# Side-chain chemistry of a minibinder interface with LpqE

A surface that mixes hydrocarbon with charges of both signs poses a chemical problem: a binder must cover the nonpolar groups without stranding the polar ones away from water. The site studied on the mycobacterial lipoprotein LpqE was such a surface, assembled from strands, loops and an adjoining helical stretch.

Target sequence: MLISASDIGADTTLGPPQQNPGGVAGVAVTFSNNAKTHTIDDLLVVFTDPAAAAQGAKDRPASLSKYVTGAPQPFSVGTNGIIVVGPSPDNTKSVTYVVFAEGKVVVDLEFDSGPNDAAPQDFVLDVAKKQDEAVKSRVS

Starting minibinder, 85 residues: MRRLSPEAVRELREAERAIERIEEDDDIRSLRRDLKAILARGTVEGVNDLYIDMLQVFRRQGGPLTPAQREMARHVAAAAELVSR

Predicted complex (target, then binder):
């Protein structure tokens, strides 16, 4: 259910994946460009059912202020999609934070880059759609 | 507003005991604050977000989780399952 570096682009490398972090069902991975000026922290969390995942995504904005400063806005991928764009709280990074549910999985994506170098919106949407498709087709 | 079952409260209190054994930083302090707020309120809201946020906090530290982190994660995951029923 996790996307690959090639799904993101030719200039993308994949850090070591962490399956079942903390002994619980999920997977985490970090992608970066070759220059390491842009990273994507990709976390997938498996819930017992779709209603639980949808509730997780809906409630997620309450915890995002430690990662990004900005107002949550609707995001049109999956269920209860949320996007927040702004600086990190310490003002060292541009952050785009995306959360949505698909089936019983919550997808949690943090796009980090240098100040005033925010990830392009069309790139963020493309990555999110690809991660959503990968979750939808996990059984194939 | 659905209330936490006695079993879910027990799991969250065990998570509260475990988090006290994790090295303090701003992120751990935030998790503890959120966990205590859920217990004080006594309803299911925020349990699923606590689970997601805890995993994000722990994954950002890198390396294998400590025994206290693994214990907290087990209890929060159990609480998330219980509130799904």
């Amino acid at each position: 259910m996790l996307i690959s570096a090639s799904d993101i682009g030719a200039d993308t490398t994949l850090g070591p994946p962490q399956q079942n972090p903390g002994g619980v069902a999920g997977v985490a991975v970090t992608f970066s460009n070759n220059a390491k000026t842009h990273t994507i922290d990709d976390l997938l969390v498996v819930f017992t059912d779709p209603a639980a995942a949808a509730q997780g995504a809906k409630d997620r904005p309450a915890s995002l202020s430690k990662y990004v400063t900005g107002a949550p806005q609707p995001f049109s991928v999956g269920t209860n999609g949320i996007i927040v764009v702004g600086p990190s709280p310490d003002n060292t990074k541009s952050v785009t934070y995306v959360v949505f549910a698909e089936g019983k999985v919550v997808v949690d994506l943090e796009f980090d880059s240098g100040p005033n170098d925010a990830a392009p919106q069309d790139f963020v949407l493309d990555v999110a759609k690809k991660q959503d498709e990968a979750v939808k087709s996990r059984v194939s | 507003m659905r209330r936490l079952s006695p079993e879910a409260v027990r799991e969250l209190r065990e998570a509260e005991r475990a988090i006290e054994r994790i090295e303090e930083d701003d992120d751990i302090r935030s998790l503890r604050r959120d966990l205590k707020a859920i217990l004080a309120r006594g309803t299911v809201e925020g349990v699923n977000d606590l689970y997601i946020d805890m995993l994000q906090v722990f994954r950002r530290q890198g390396g294998p989780l400590t025994p206290a982190q693994r214990e907290m994660a087990r209890h929060v995951a159990a609480a998330a399952e219980l509130v799904s029923r």

All structures and outcomes described here were computed, and none rested on a measured affinity. The binder met the site mainly through its third helix. In each round, a mutation was made in the parent sequence, meaning the best design up to that point, and judged against it.

## Round 1: Asp49→Arg

The first round examined Asp49→Arg, which was predicted to reduce binding sharply. On binder helix 3, the aspartate had formed a salt bridge with target Arg60 and a hydrogen bond to target Ser63. Arginine made neither, although it lay against target Asp59, Ala62 and Ser63. Replacing an attractive charge pair with like charges probably contributed to the loss.

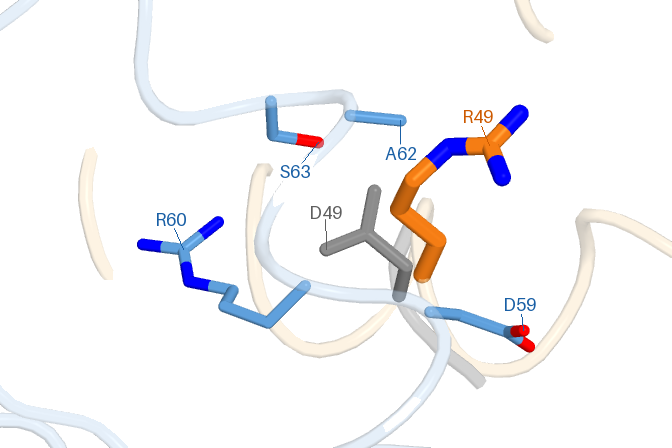
Asp49→Arg, with the old side chain in gray, the new in orange, and target Asp59, Arg60, Ala62 and Ser63 in blue. Here and below, any dashes link polar atoms that lie close in one sampled model; a bond that most other predictions lack is treated as absent in the text.

## Round 2: Asp53→Asn

Under Asp53→Asn, predicted binding was far worse. One turn further along helix 3, the aspartate had paired with target Arg60 and Lys66. Asparagine hydrogen-bonded to target Arg60, Ser63 and Tyr67 but, being neutral, could not form salt bridges. Since the two side chains are similar in shape, the result pointed to charge, even though binder Asp34 now paired with target Lys66.

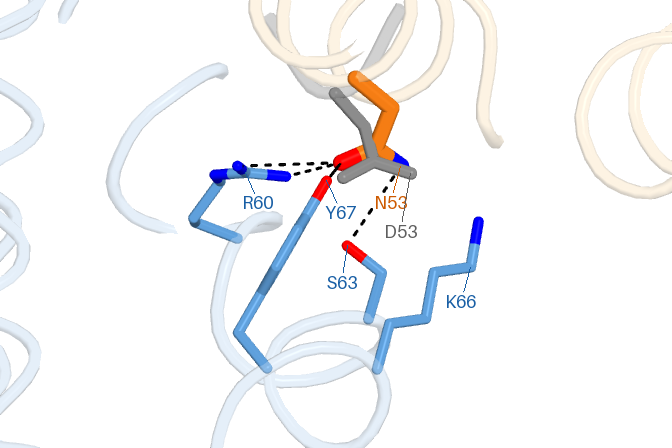
Asp53→Asn beside target Arg60, Ser63, Lys66 and Tyr67.

## Round 3: Asp49→Tyr

With Asp49→Tyr in place, the modelled binder fell far short of the parent sequence. It could not be placed reliably on the target, so the new contacts were unknown. A bulky neutral ring would presumably be a poor substitute for the carboxylate that had engaged target Arg60.

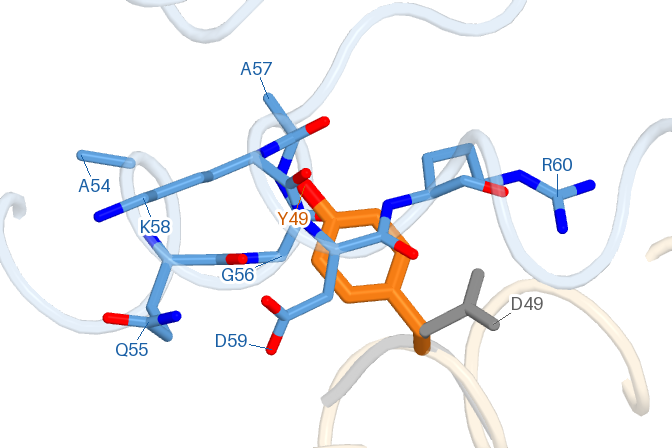
Asp49→Tyr laid onto the parent's pose, near target Gly56, Asp59 and Arg60.

## Round 4: Asn48→Tyr

Relative to the parent sequence, Asn48→Tyr was predicted to disfavor complex formation strongly. This helix 3 asparagine had rested against target Phe47 and hydrogen-bonded to the backbone of target Ala52. No dependable arrangement emerged for the variant, leaving crowding by the ring or loss of the hydrogen bond as possible explanations only.

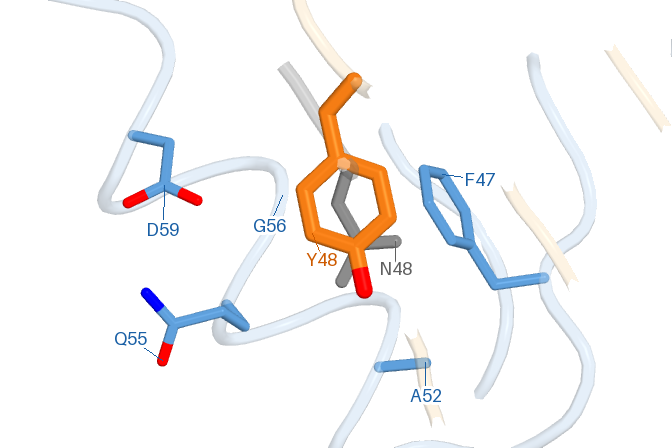
Asn48→Tyr with target Phe47, Ala52, Gln55, Gly56 and Asp59.

## Round 5: Ala73→Asn

Ala73→Asn was examined next, and the prediction was essentially no change in binding. On binder helix 4, alanine had sat against target Gly22, whereas asparagine only grazed target Pro21 and Gly22. Binder Tyr51 and Leu55 also lost contact with target Val24, and binder Leu65 with target Gly22, without evident cost. Alanine was retained.

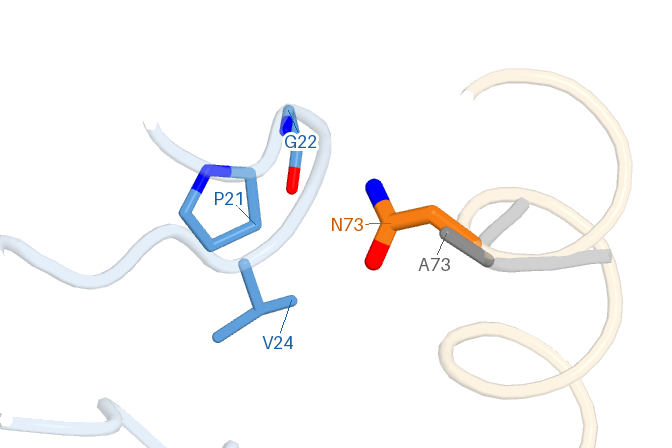
Ala73→Asn near target Pro21, Gly22 and Val24.

## Round 6: Tyr51→Leu

Under Tyr51→Leu, computed binding to the target was better. From helix 3, leucine covered the same target residues as tyrosine had: Val24, Val45 and Phe47. A compact aliphatic group may have suited this nonpolar patch better than a phenol.

The surroundings also shifted, so the cause was uncertain. Binder Arg59 gained a salt bridge to target Asp41, while binder Ser30 and Gln56 lost hydrogen bonds to target Lys66 and Tyr97, respectively. Leu51 was carried forward in the parent sequence.

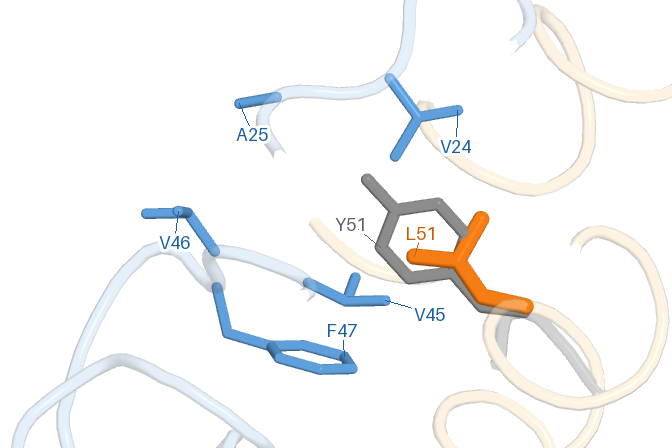
Tyr51→Leu with target Val24, Val45 and Phe47.

## Round 7: Asp53→Trp

With Asp53→Trp in place, the binder was predicted to underperform its new parent. Tryptophan lay against target Ser63, Lys66 and Tyr67 and kept a hydrogen bond to the last, but the salt bridges to target Arg60 and Lys66 disappeared. Binder Gln56 also lost its hydrogen bond to target Glu110. A larger surface apparently could not replace the charge.

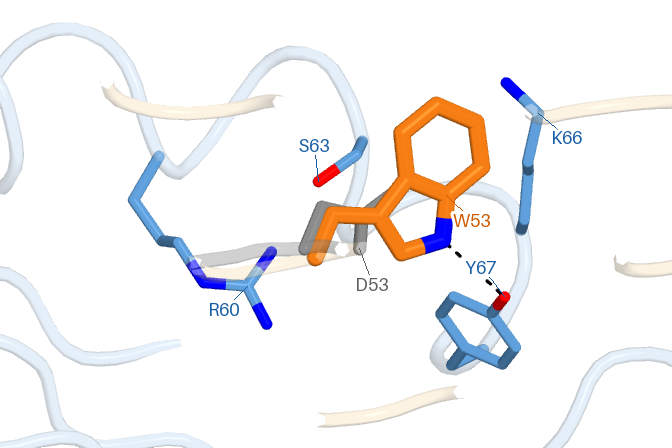
Asp53→Trp among target Arg60, Ser63, Lys66 and Tyr67.

## Round 8: Arg59→Lys

Compared with the parent sequence, Arg59→Lys heavily disfavored the modelled complex. This helix 3 arginine had combined a salt bridge to target Asp41 with hydrogen bonds to the backbone of target Val29 and Asp42. The variant's placement was unresolved. Lysine preserved the charge, suggesting that the reach and branched hydrogen-bond donors of arginine mattered too.

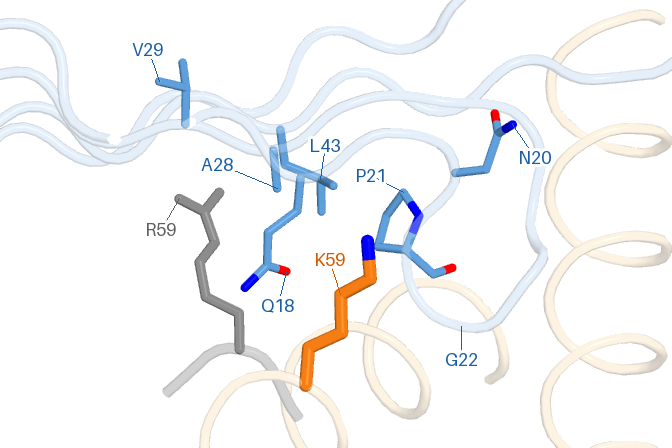
Arg59→Lys superposed on the parent's pose, near target Gln18, Ala28, Val29 and Leu43.

## Round 9: Ala77→Ser

This round tested Ala77→Ser, which did little to predicted binding. Both side chains merely brushed target Val24 from binder helix 4, so the added hydroxyl probably had little to gain or disturb. Binder Ser30 regained its hydrogen bond to target Lys66 without apparent benefit, and the mutation was not kept.

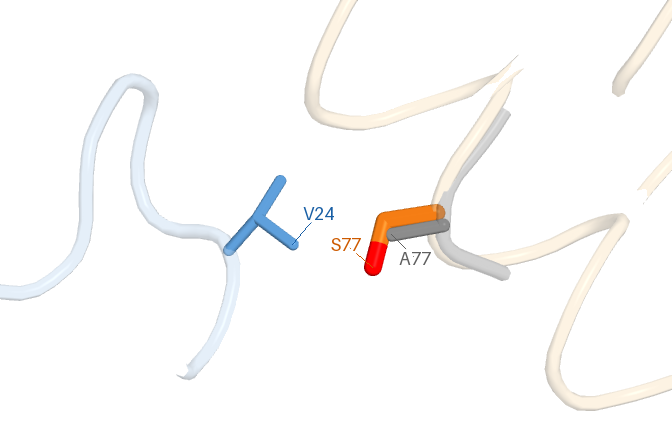
Ala77→Ser opposite target Val24.

## Round 10: Leu65→Phe

Under Leu65→Phe, predicted binding improved. In the binder loop following helix 3, leucine had scarcely reached target Gly22. Phenylalanine settled against target Gln18, Pro21 and Gly22, plausibly because its broad ring suited the proline ring and the exposed backbone of glycine. Hydrogen bonds from binder Ser30 to target Lys66 and from binder Gln56 to target Tyr97 also returned. Phe65 joined Leu51 in the parent sequence.

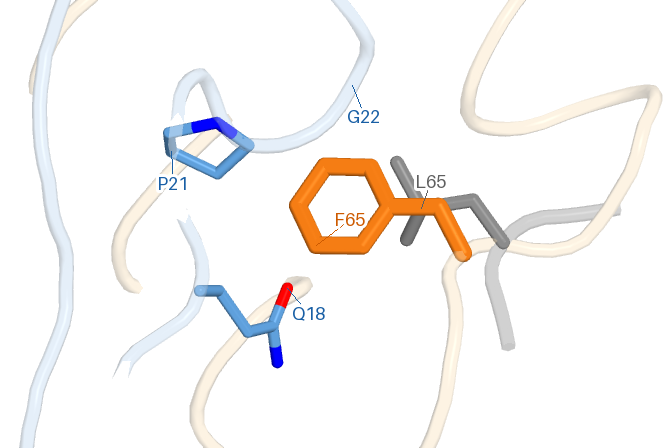
Leu65→Phe with target Gln18, Pro21 and Gly22.

## Round 11: Asp49→Phe

Carrying Asp49→Phe, the binder was expected to bind far more weakly than its parent. The ring touched target Asp59 and Ser63 but offered neither the salt bridge to target Arg60 nor the hydrogen bond to that serine. Binder Leu55 also lost contact with target Pro21 and Leu43. As with arginine and tyrosine here, the missing carboxylate was the simplest explanation.

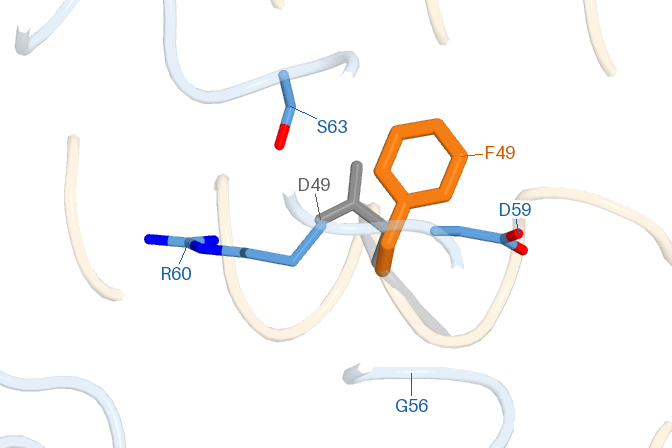
Asp49→Phe beside target Gly56, Asp59, Arg60 and Ser63.

## Round 12: Asp53→Ser

Relative to the parent sequence, Asp53→Ser was computed to disfavor complex formation. Serine made only a hydrogen bond to target Arg60, giving up the salt bridges and the contacts with target Ser63 and Tyr67. This again suggested a need for negative charge, although the contacts did not explain why serine and tryptophan cost less than asparagine had.

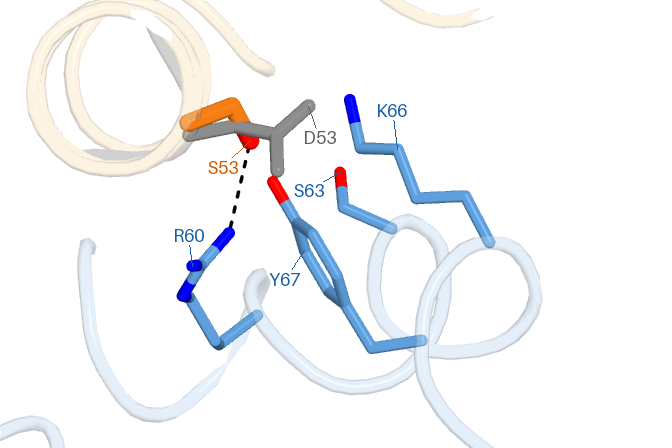
Asp53→Ser with target Arg60, Ser63, Lys66 and Tyr67.

## Round 13: Asp27→Asn

When Asp27→Asn was examined, the prediction was for about the same binding. On binder helix 2, aspartate had made only marginal contact with target Lys66. Asparagine packed against that lysine, and binder Asp34 gained a salt bridge to it. This peripheral charge therefore seemed dispensable, but the parent sequence stayed unchanged.

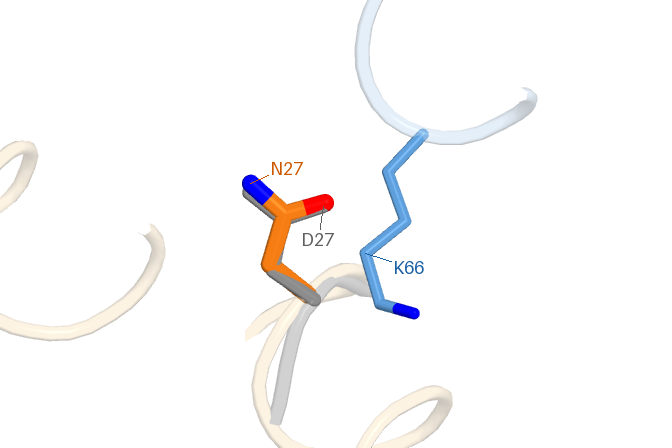
Asp27→Asn next to target Lys66.

## Round 14: Arg59→Tyr

Under Arg59→Tyr, modelled binding was much worse. Arginine had lain against target Ala28, paired with target Asp41 and hydrogen-bonded to the neighboring target backbone. The variant gave no trustworthy binding geometry. Tyrosine, like lysine, lacked the guanidinium group, which supported the inference that this site favored arginine specifically.

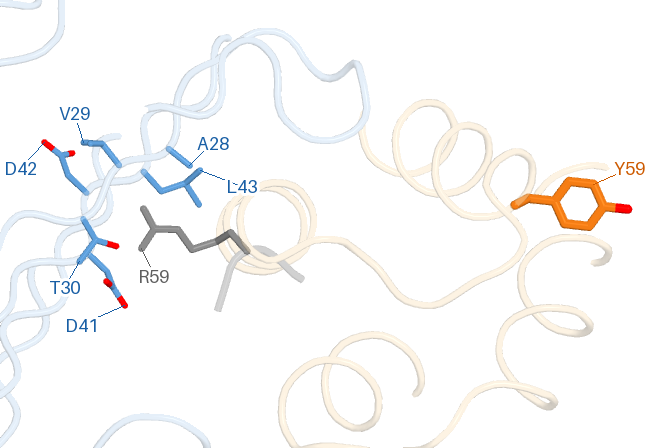
Arg59→Tyr laid onto the parent's pose, near target Ala28, Val29, Asp41 and Asp42.

## Round 15: Gln56→Ile

With Gln56→Ile in place, the binder roughly matched the parent sequence in predicted binding. The helix 3 glutamine had hydrogen-bonded to target Tyr97 and Glu110. Isoleucine lost those bonds, kept contact with target Tyr67 and added target Leu43 and Asp108, while binder Arg59 rearranged its contacts. New packing may have offset the lost polar interactions. Glutamine was retained.

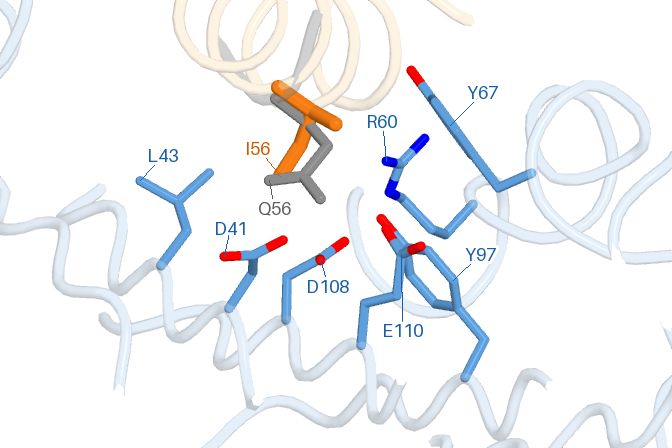
Gln56→Ile among target Leu43, Tyr67, Tyr97, Asp108 and Glu110.

## Round 16: Leu51→Lys

Against the parent sequence, Leu51→Lys left predicted complex formation largely unaffected. Lysine lost leucine's contact with target Val24 but still lay along target Val45 and Phe47, and it hydrogen-bonded to the backbone of target Val46. Its methylene chain probably supplied much of the same aliphatic surface. Leucine stayed in place.

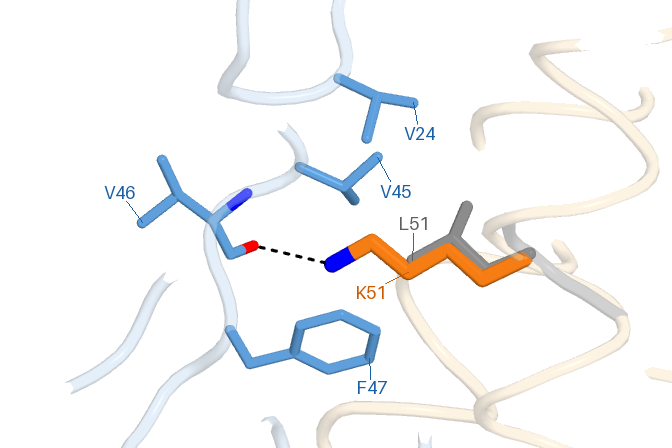
Leu51→Lys with target Val24, Val45, Val46 and Phe47.

## Round 17: Arg60→Asn

Binder Arg60→Asn was tested and had no clear effect on computed binding. This helix 3 arginine had contacted target Tyr67 and paired with target Glu110, but it also sat near the positive charge of target Lys93. Asparagine only skimmed target Asp41 and Tyr67. Losing an attraction and a repulsion together may have balanced out, and the mutation was not adopted.

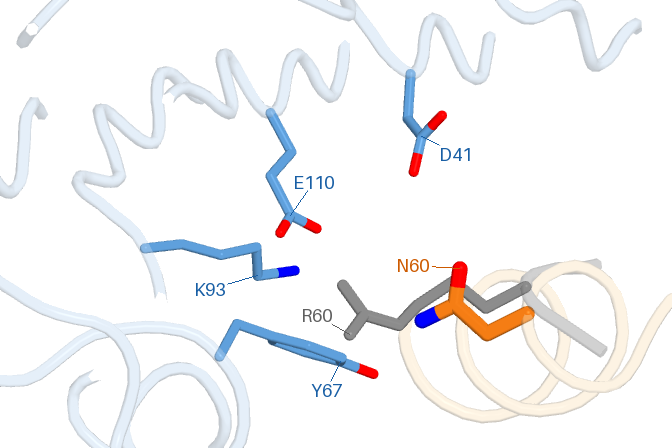
Binder Arg60→Asn near target Asp41, Tyr67, Lys93 and Glu110.

## The resulting design: Tyr51→Leu/Leu65→Phe

The best design overall carried Tyr51→Leu/Leu65→Phe. It was predicted to bind far better than the starting minibinder, and its interface was modelled with confidence.

Final sequence: MRRLSPEAVRELREAERAIERIEEDDDIRSLRRDLKAILARGTVEGVNDLLIDMLQVFRRQGGPFTPAQREMARHVAAAAELVSR

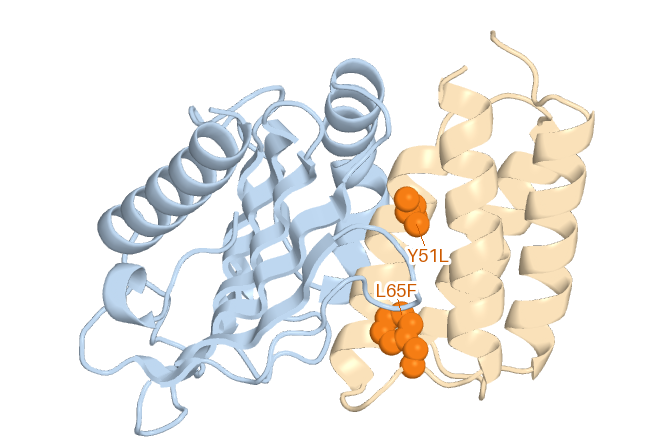
The final complex, with the target in pale blue, the binder in pale orange and the Tyr51→Leu/Leu65→Phe side chains as orange spheres.

## What the predictions favored

The predictions favored a binder anchored by specific polar groups on helix 3: Asp49 facing target Arg60, Asp53 facing target Arg60 and Lys66, and Arg59 reaching target Asp41 and the nearby backbone. Every replacement tried at these positions was unfavorable, including the seemingly conservative Asp53→Asn and Arg59→Lys. Binder Asn48 was also preferred to tyrosine, the only alternative tested.

The predicted gains came from nonpolar side chains. Binder position 51 favored an aliphatic chain over target Val45 and Phe47, with leucine and lysine performing similarly, and position 65 favored phenylalanine against the target loop around Pro21. Binder Ile52 and Leu55 also covered nonpolar target surface but were never varied. Binder positions 27, 56, 60, 73 and 77 each tolerated the one mutation tried, without benefit.

The models thus favored refining the packing around intact polar anchors. They argued against neutralizing or reversing the acidic anchors, swapping the anchoring arginine for lysine, or putting aromatic bulk at binder positions 48, 49, 53 and 59.